Substitutions in a nanobody designed against a GIY-YIG nuclease family protein

The target was a GIY-YIG nuclease family protein from Flavobacteriaceae.

Target sequence: MHFVYIIHSTIDGSYYIGESSNVSQRLLLHNSKELNIGKSRLKMPWELFFVLETENRTVALKIEMHIKRMKSRKYIQDLKKYPEIGQKLLKKYS

Starting nanobody, numbered sequentially along the chain: QVQLVESGGALVQPGGSLRLSCAASGFTSGIYSMRWYRQAPGKEREWVAYILPKFGQISYEDSVKGRFTISRDDARNTVYLQMNSLKPEDTAVYYCAKFDILSPSPETFSWGQGTQVTVSS

Predicted complex (target, then binder):
């Protein structure tokens, strides 16, 4: 199992897009003062905004890149609001 | 502590229908998927369908698409698998599972005991 995930900063409302086989572990890392050494550290705490299960990492990576390239908060919000968007992405990149 | 109890397994003829239920008791809040798996004799357990209620996501394994429908009744904390156009190859023990997407525990799956579905003339 793989996932595309989107987390939402409680500080400034920004989004972070990633992929993982373990979303729980990634969210804990993003929210750890001790373990987070990346850019997301500056905007903790984070909360899970959206998740999409994919069959493998290759599909997850393609969808992650697509969402990042859109550079659109509206698109990210629509992903959560309209489940059919995620289903179309799964069909396109499978 | 979450418990999952499947029901509705039976002996049916080819072309028949069954509705499986998975009643969840205990703590069920959070972000999780409910899933159906099946295991035929001498085969590995295989995924059948899942529902992720919070984000409205539903998916099916290819061999059951168009025949099986997963759904959820939030008020009853119950997940269903409506199985139509049943075939002998659908014969298996069907398991309900809960996958907690945000659990920090290495044991992210909770499993039911299973219910037997037999499709035979």
């Amino acid at each position: 199992m793989h996932f595309v995930y989107i987390i939402h900063s409680t500080i400034d409302g920004s989004y972070y897009i990633g992929e993982s086989s373990n979303v729980s572990q990634r969210l804990l890392l993003h929210n750890s003062k001790e373990l987070n050494i990346g850019k997301s550290r500056l905007k903790m705490p984070w909360e899970l905004f959206f998740v999409l299960e994919t069959e493998n990492r290759t599909v997850a990576l393609k969808i992650e890149m697509h969402i990042k390239r859109m550079k659109s908060r509206k698109y990210i919000q629509d992903l959560k609001k309209y489940p059919e968007i995620g289903q179309k992405l799964l069909k396109k990149y499978s | 502590q979450v418990q999952l109890v499947e029901s509705g397994g039976a002996l049916v003829q080819p072309g028949g229908s069954l509705r499986l239920s998975c009643a969840a008791s205990g703590f069920t809040s959070g972000i999780y998927s409910m899933r159906w798996y099946r295991q035929a004799p001498g085969k590995e357990r295989e995924w059948v369908a899942y529902i992720l209620p919070k984000f409205g996501q539903i998916s099916y394994e290819d061999s059951v698409k168009g025949r099986f429908t997963i759904s959820r009744d939030d008020a009853r904390n119950t997940v269903y698998l409506q199985m139509n156009s049943l075939k002998p190859e659908d014969t298996a023990v069907y398991y309900c599972a809960k996958f907690d997407i945000l659990s920090p525990s290495p044991e992210t799956f909770s499993w039911g005991q299973g219910t037997q579905v037999t499709v035979s003339s």

All structures and outcomes came from computation, and none was measured in an assay.

Trial 1 made the binder substitution Pro106→Gly, at a CDR3 position with no persistent target contact. It was predicted to strengthen the interaction, and the variant became the parent, the design on which further changes were made. Glycine made no lasting contact either, so the gain may have come from greater freedom in the loop backbone.

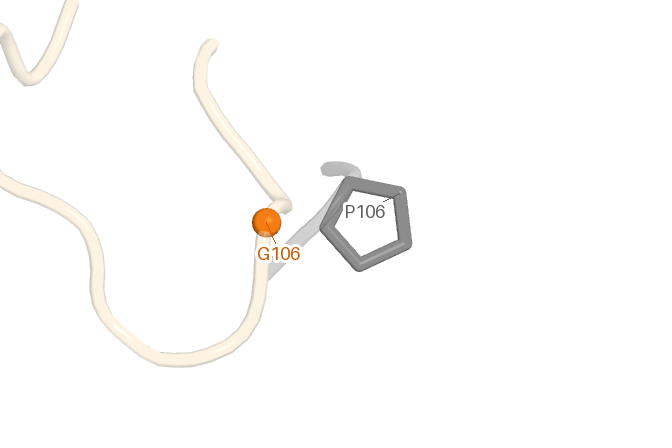
Pro106→Gly, with the old residue gray and the new one orange; target residues, blue in close-ups, are too distant to appear here. These views use one predicted model apiece and draw its polar contacts as dashes; the text goes by what most predictions agree on, which may be fewer bonds.

Trial 2 combined Ile31→Tyr in CDR1 with Gln57→Asp in CDR2, replacing residues that rested on target Leu48 and Leu52, respectively. The computed verdict was a large loss, and the parent was kept. The variant could not be placed reliably on the target. A bulky ring or a new charge beside these nonpolar side chains could have been responsible.

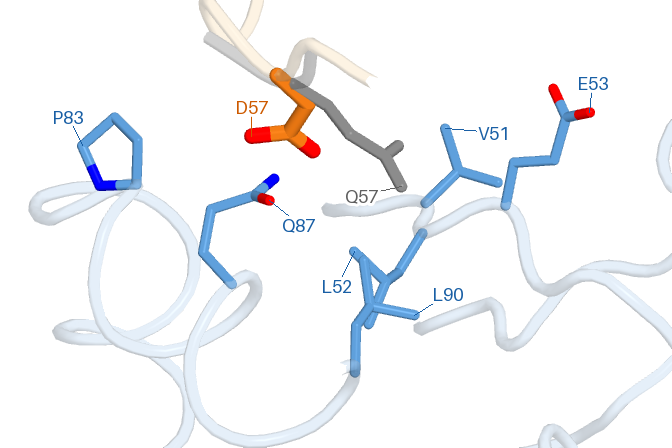
Gln57→Asp, overlaid on the parent's pose, with target Val51, Leu52 and Glu53.

Trial 3 tested Phe55→Val in CDR2, where the ring lay against target strand residues Phe49, Phe50 and Val51 and helix residue Lys80. The binder was predicted to hold on far more loosely than the parent. No dependable binding mode emerged, probably because valine was too small to cover this broad, largely hydrophobic patch.

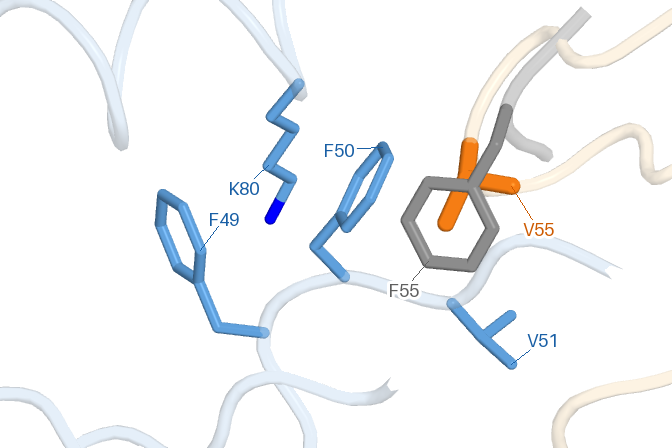
Phe55→Val with target Phe49, Phe50, Val51 and Lys80.

Trial 4 paired Ser103→Asn with Pro104→Leu in CDR3. The serine formed a backbone hydrogen bond to target Ser24, while the proline had no regular partner. The modelled complex seemed more loosely bound. Asn103 only grazed Ser24, Leu104 found no partner, and binder Leu102 lost contact with target Val23 and Leu27, suggesting that the loop had shifted.

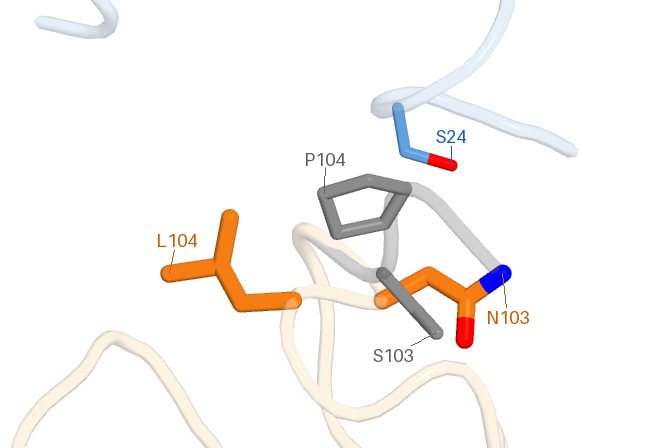
Ser103→Asn and Pro104→Leu with target Ser24.

Trial 5 introduced Gln57→Tyr at the position touching target Leu52. The prediction was a much weaker interface. The binder had no well-defined placement, perhaps because a rigid ring could not fit where the slimmer glutamine had lain.

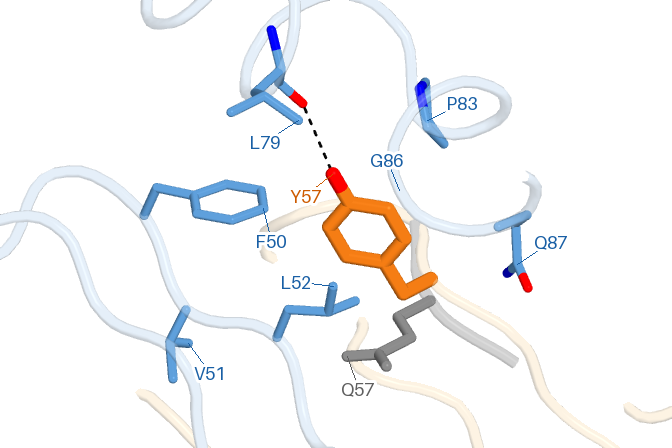
Gln57→Tyr with target Val51, Leu52, Pro83 and Gln87.

Trial 6 made Phe99→Ala in CDR3, at a ring that contacted target Met1 and Phe3. This greatly weakened the predicted interaction and left the binding geometry unresolved. A methyl group presumably could not replace the ring's hydrophobic contact with the target's N-terminal end.

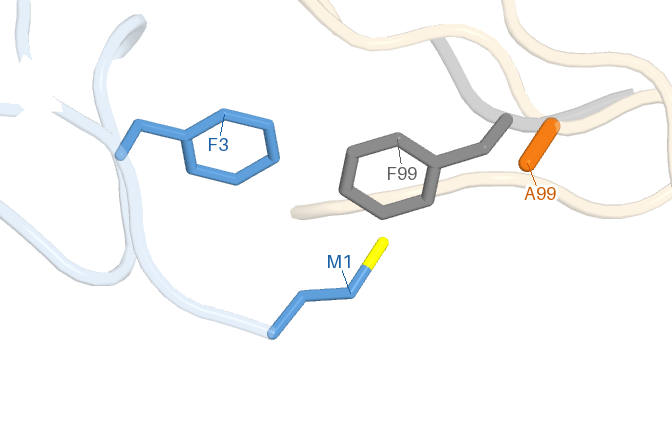
Phe99→Ala with target Met1 and Phe3.

Trial 7 combined Ile31→Val, at the contact with target Leu48, and Phe109→Ile, at a CDR3 contact with target Met1. The computed result was a large loss, with no trustworthy arrangement of the two chains. Both side chains became smaller and may have buried less surface, but their effects could not be separated.

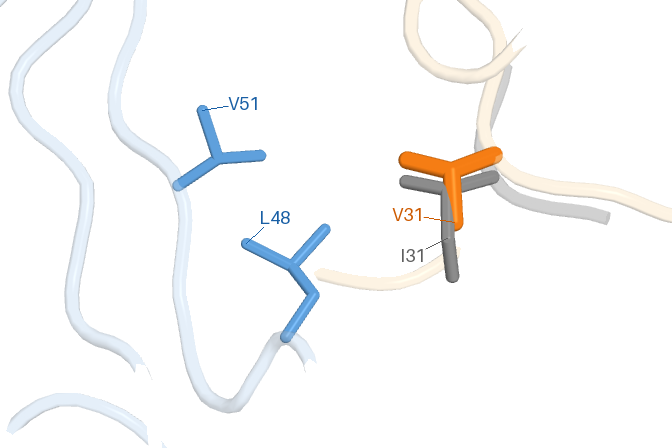
Ile31→Val with target Leu48 and Val51.

Trial 8 made Ile101→Thr and Leu102→Lys in CDR3. Ile101 touched target Phe3, Val23 and Val51 and shared a main-chain hydrogen bond with Ser24, while Leu102 lay against target Val23, Ser24, Leu27 and Leu48. The variant was expected to grip far more loosely than the parent, and its position was uncertain. A hydroxyl and a charged amine were probably costly to bury against this mostly nonpolar surface.

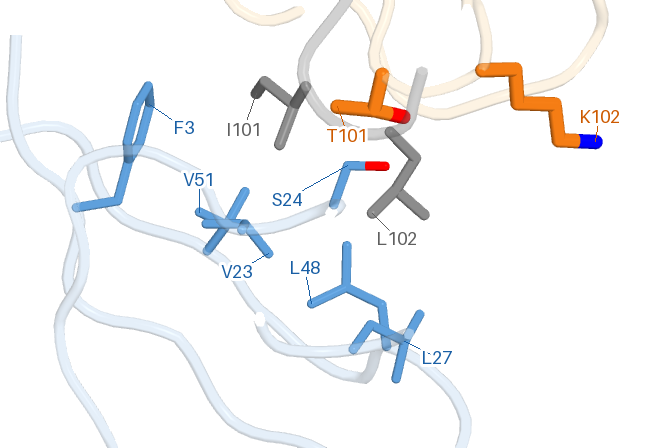
Ile101→Thr and Leu102→Lys, overlaid on the parent's pose, with target Phe3, Val23, Ser24, Leu27, Leu48 and Val51.

Trial 9 paired Phe99→Leu, at the contact with target Met1 and Phe3, with Leu102→Val, where the leucine bridged target Leu48 and the helix bearing Val23. The complex appeared less tightly bound in the prediction. Leu99 retained only Met1, and Val102 only Val23. Losing the aromatic contact with Phe3 was a plausible cause, although neither substitution was tested alone.

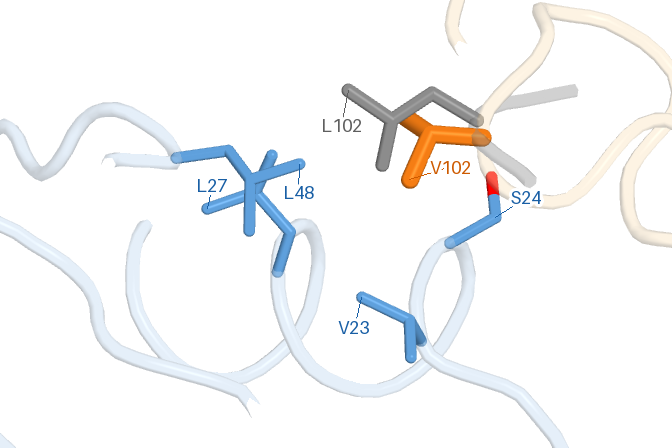
Leu102→Val with target Val23, Ser24, Leu27 and Leu48.

Trial 10 combined Phe55→Tyr, on the target patch formed by Phe49, Phe50, Val51 and Lys80, with Ser103→Gly, at the hydrogen bond to target Ser24. Modelling indicated a weaker interface. Tyr55 lost Phe49, Gly103 made no stable contact, and binder Leu102 came away from target Val23. Either the added hydroxyl or a slacker loop may have disturbed the fit.

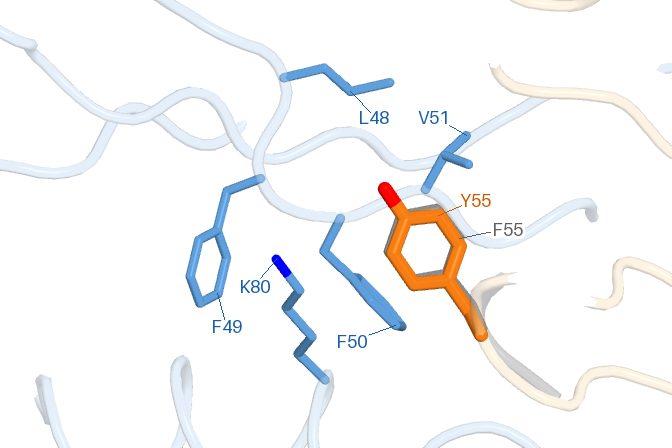
Phe55→Tyr with target Leu48, Phe49, Phe50, Val51 and Lys80.

Trial 11 made Ile31→Val and Leu52→Ile in a parent that still carried only Pro106→Gly. Ile31 rested on target Leu48, and binder Leu52, in CDR2, brushed target Val51. The pair strengthened the predicted interaction and was carried forward. Val31 kept Leu48, Ile52 lightly touched target Glu53, and binder Glu107 gained a contact with target Asn22, possibly through a small adjustment in how the binder sat. The tolerance of valine here pointed to Phe109→Ile as the likelier cause of the loss in trial 7.

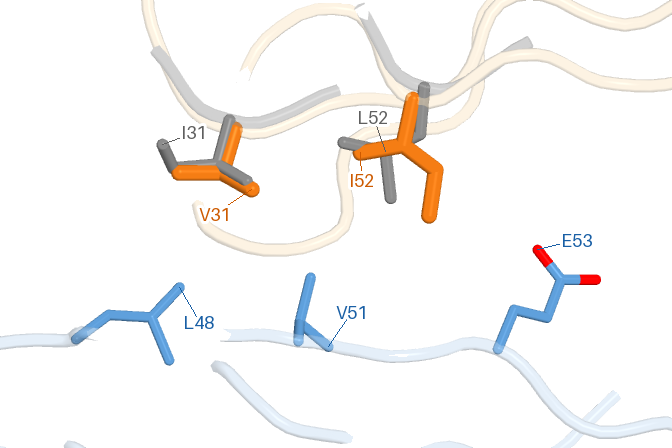
Ile31→Val and Leu52→Ile with target Leu48, Val51 and Glu53.

Trial 12 paired Phe99→Leu, next to target Met1 and Phe3, with Glu107→Asp, at the CDR3 contact with target Asn22. The computed verdict was a loss. Leu99 again held Met1 but not Phe3, and Asp107 left Asn22 and only skimmed target Phe3 and Ser21. Both replacements may have lacked the reach of the originals.

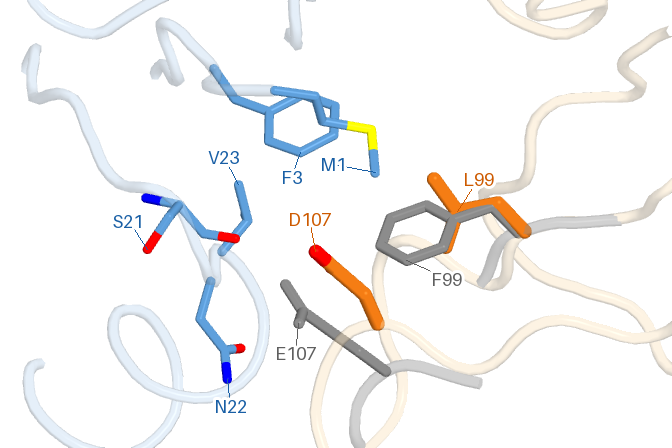
Phe99→Leu and Glu107→Asp with target Met1, Phe3, Ser21 and Asn22.

Trial 13 tested Ser103→Asn alone, at the backbone hydrogen bond to target Ser24. The binder was predicted to hold on about as tightly as the parent, which was retained. Asn103 made only marginal contact with Ser24, so the bond appeared dispensable. This implicated Pro104→Leu in the loss in trial 4, although the parent had since changed.

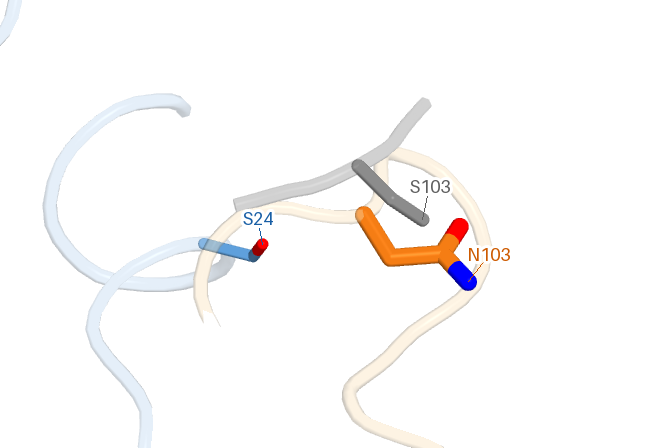
Ser103→Asn with target Ser24.

Trial 14 made Phe55→Trp and Phe109→Trp. The first ring covered target Phe49, Phe50, Val51 and Lys80, and the second touched target Met1. The modelled complex seemed more loosely bound. Trp109 kept Met1, whereas Trp55 lost Phe49 as tyrosine had, suggesting that larger rings fitted this patch less well. A cost at position 109 could not be excluded.

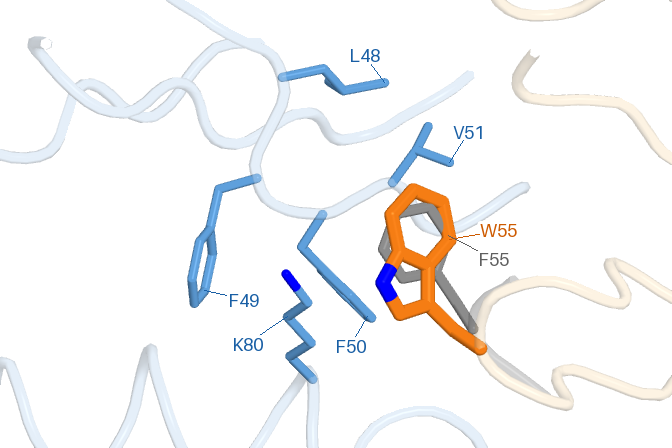
Phe55→Trp with target Leu48, Phe49, Phe50, Val51 and Lys80.

Trial 15 combined Leu102→Asp with Gly106→Tyr. In this parent the leucine contacted target Ser24, Leu27 and Leu48, and the glycine had no consistent partner. The prediction was a much weaker interface. Asp102 kept only Leu48, Tyr106 gained no stable contact, and binder Glu107 lost target Asn22. A carboxylate among leucines was probably unfavorable, and replacing glycine may also have restricted the loop.

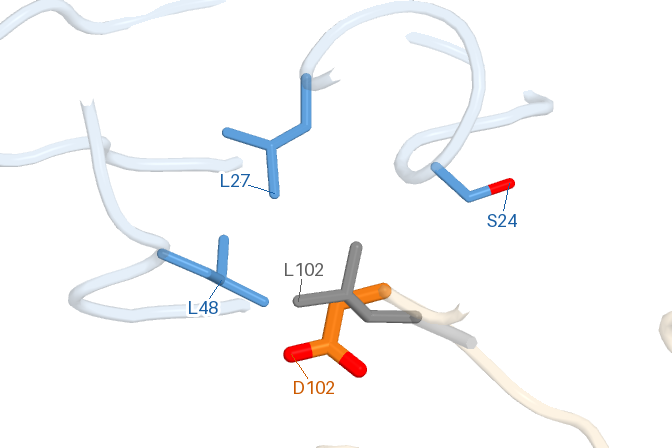
Leu102→Asp with target Ser24, Leu27 and Leu48.

Trial 16 paired Tyr50→Phe in CDR2 with Leu102→Val. The tyrosine lay against target Glu53 and hydrogen-bonded to its backbone, while the leucine touched target Ser24, Leu27 and Leu48. Together the substitutions greatly strengthened the predicted interaction, and the variant became the parent. Phe50 stayed against Glu53 without the hydrogen bond, and Val102 settled on target Val23. Binder Phe55 also reached target Leu48, and binder Ile101 regained its main-chain bond with target Ser24. The smaller side chains may have let their neighbors seat more closely, but neither could be credited alone, particularly as Val102 had accompanied a loss in trial 9.

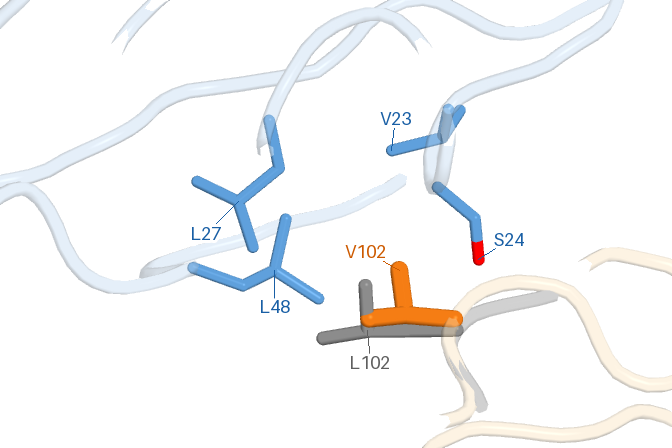
Leu102→Val with target Val23, Ser24, Leu27 and Leu48.

Trial 17 made Val31→Ile and Gln57→Arg. The valine touched target Leu48, and the glutamine now lay along target Leu52 and Glu53, hydrogen-bonding to the backbone of the latter. The computed result was a large loss, with no reliable binding mode. Because earlier parents had accommodated Ile31, the long, charged arginine was the likelier cause.

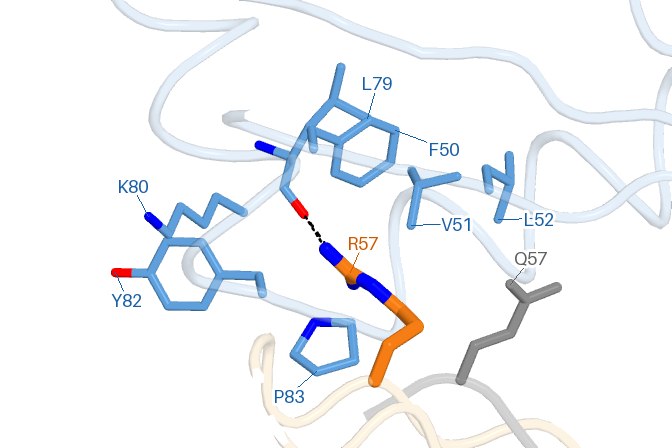
Gln57→Arg with target Val51, Leu52, Lys80 and Pro83.

Trial 18 tested Ile101→Trp, where the isoleucine sat among target Phe3, Val23 and Val51 and bonded through its backbone to Ser24. The binder was expected to hold on far more loosely than the parent and could not be positioned with confidence. The indole was probably too large for the space between these residues.

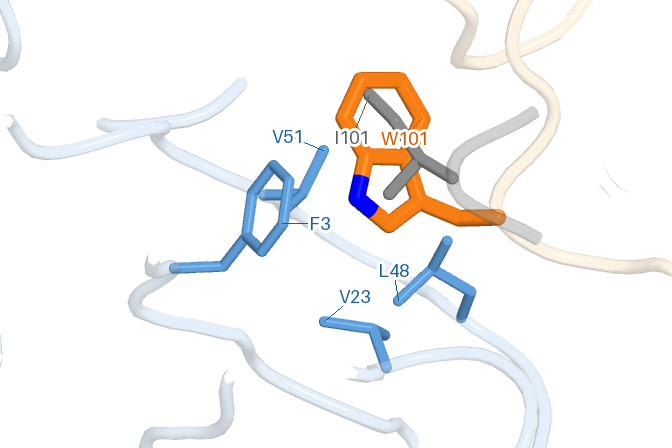
Ile101→Trp with target Phe3, Val23, Leu48 and Val51.

Trial 19 combined Val31→Leu and Val102→Thr, at the contacts with target Leu48 and Val23, respectively. The modelled complex seemed far more loosely bound. Leu31 reached target Val51 as well as Leu48, but Thr102 left Val23 and only grazed target Ser24 and Leu48. Threonine resembles valine in shape, so its polarity was a plausible cause, although the longer leucine may also have displaced the binder.

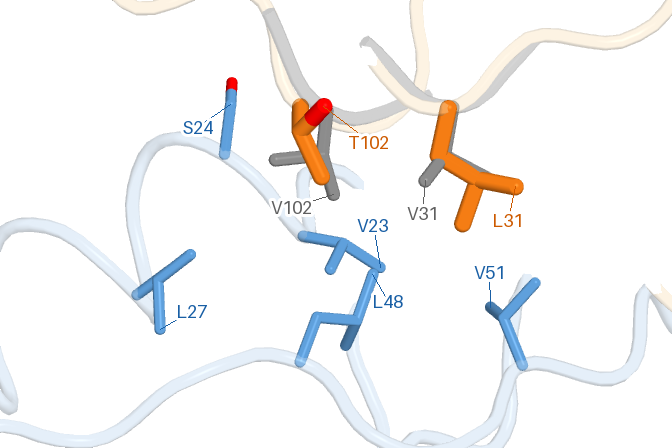
Val31→Leu and Val102→Thr with target Val23, Ser24, Leu27, Leu48 and Val51.

The best design in the series was the variant from trial 16, which carried Ile31→Val, Tyr50→Phe, Leu52→Ile, Leu102→Val and Pro106→Gly. It ranked far above the starting nanobody, and its interface was predicted with confidence.

Final sequence: QVQLVESGGALVQPGGSLRLSCAASGFTSGVYSMRWYRQAPGKEREWVAFIIPKFGQISYEDSVKGRFTISRDDARNTVYLQMNSLKPEDTAVYYCAKFDIVSPSGETFSWGQGTQVTVSS

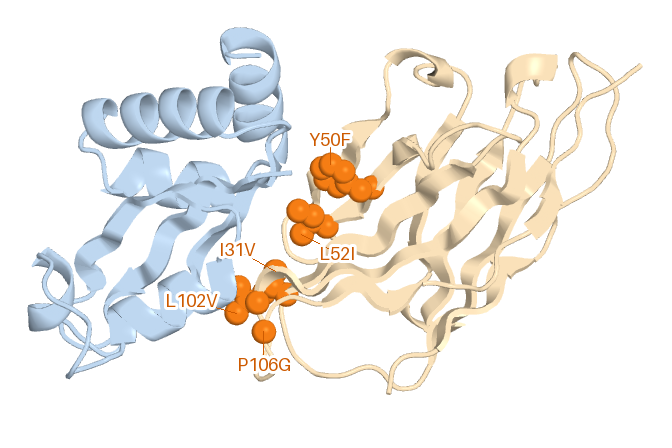
The final complex, with the target pale blue, the binder pale orange and the side chains that differ from the start as orange spheres.

Overall, the predictions favored closely sized hydrophobic side chains against the target's strands and the helix bearing Val23. On the binder, these were phenylalanine at 55 for target Leu48 to Val51 and Lys80, phenylalanine at 99 for target Met1 and Phe3, and isoleucine at 101 between target Phe3, Val23 and Val51. Evidence from paired substitutions also supported Val31, Phe50, Ile52, Val102 and Phe109, while glycine was preferred to proline at 106 without contacting the target. Near target Glu53, the favored design kept Gln57 and a salt bridge from binder Arg35, which was never varied.

The predictions disfavored small side chains at binder positions 55 and 99, tryptophan at 101 and tyrosine at 57. Less certainly, because these changes came in pairs, they also argued against larger rings at 55, either charge at 57, leucine in place of Pro104, and polar or charged side chains at 101 and 102.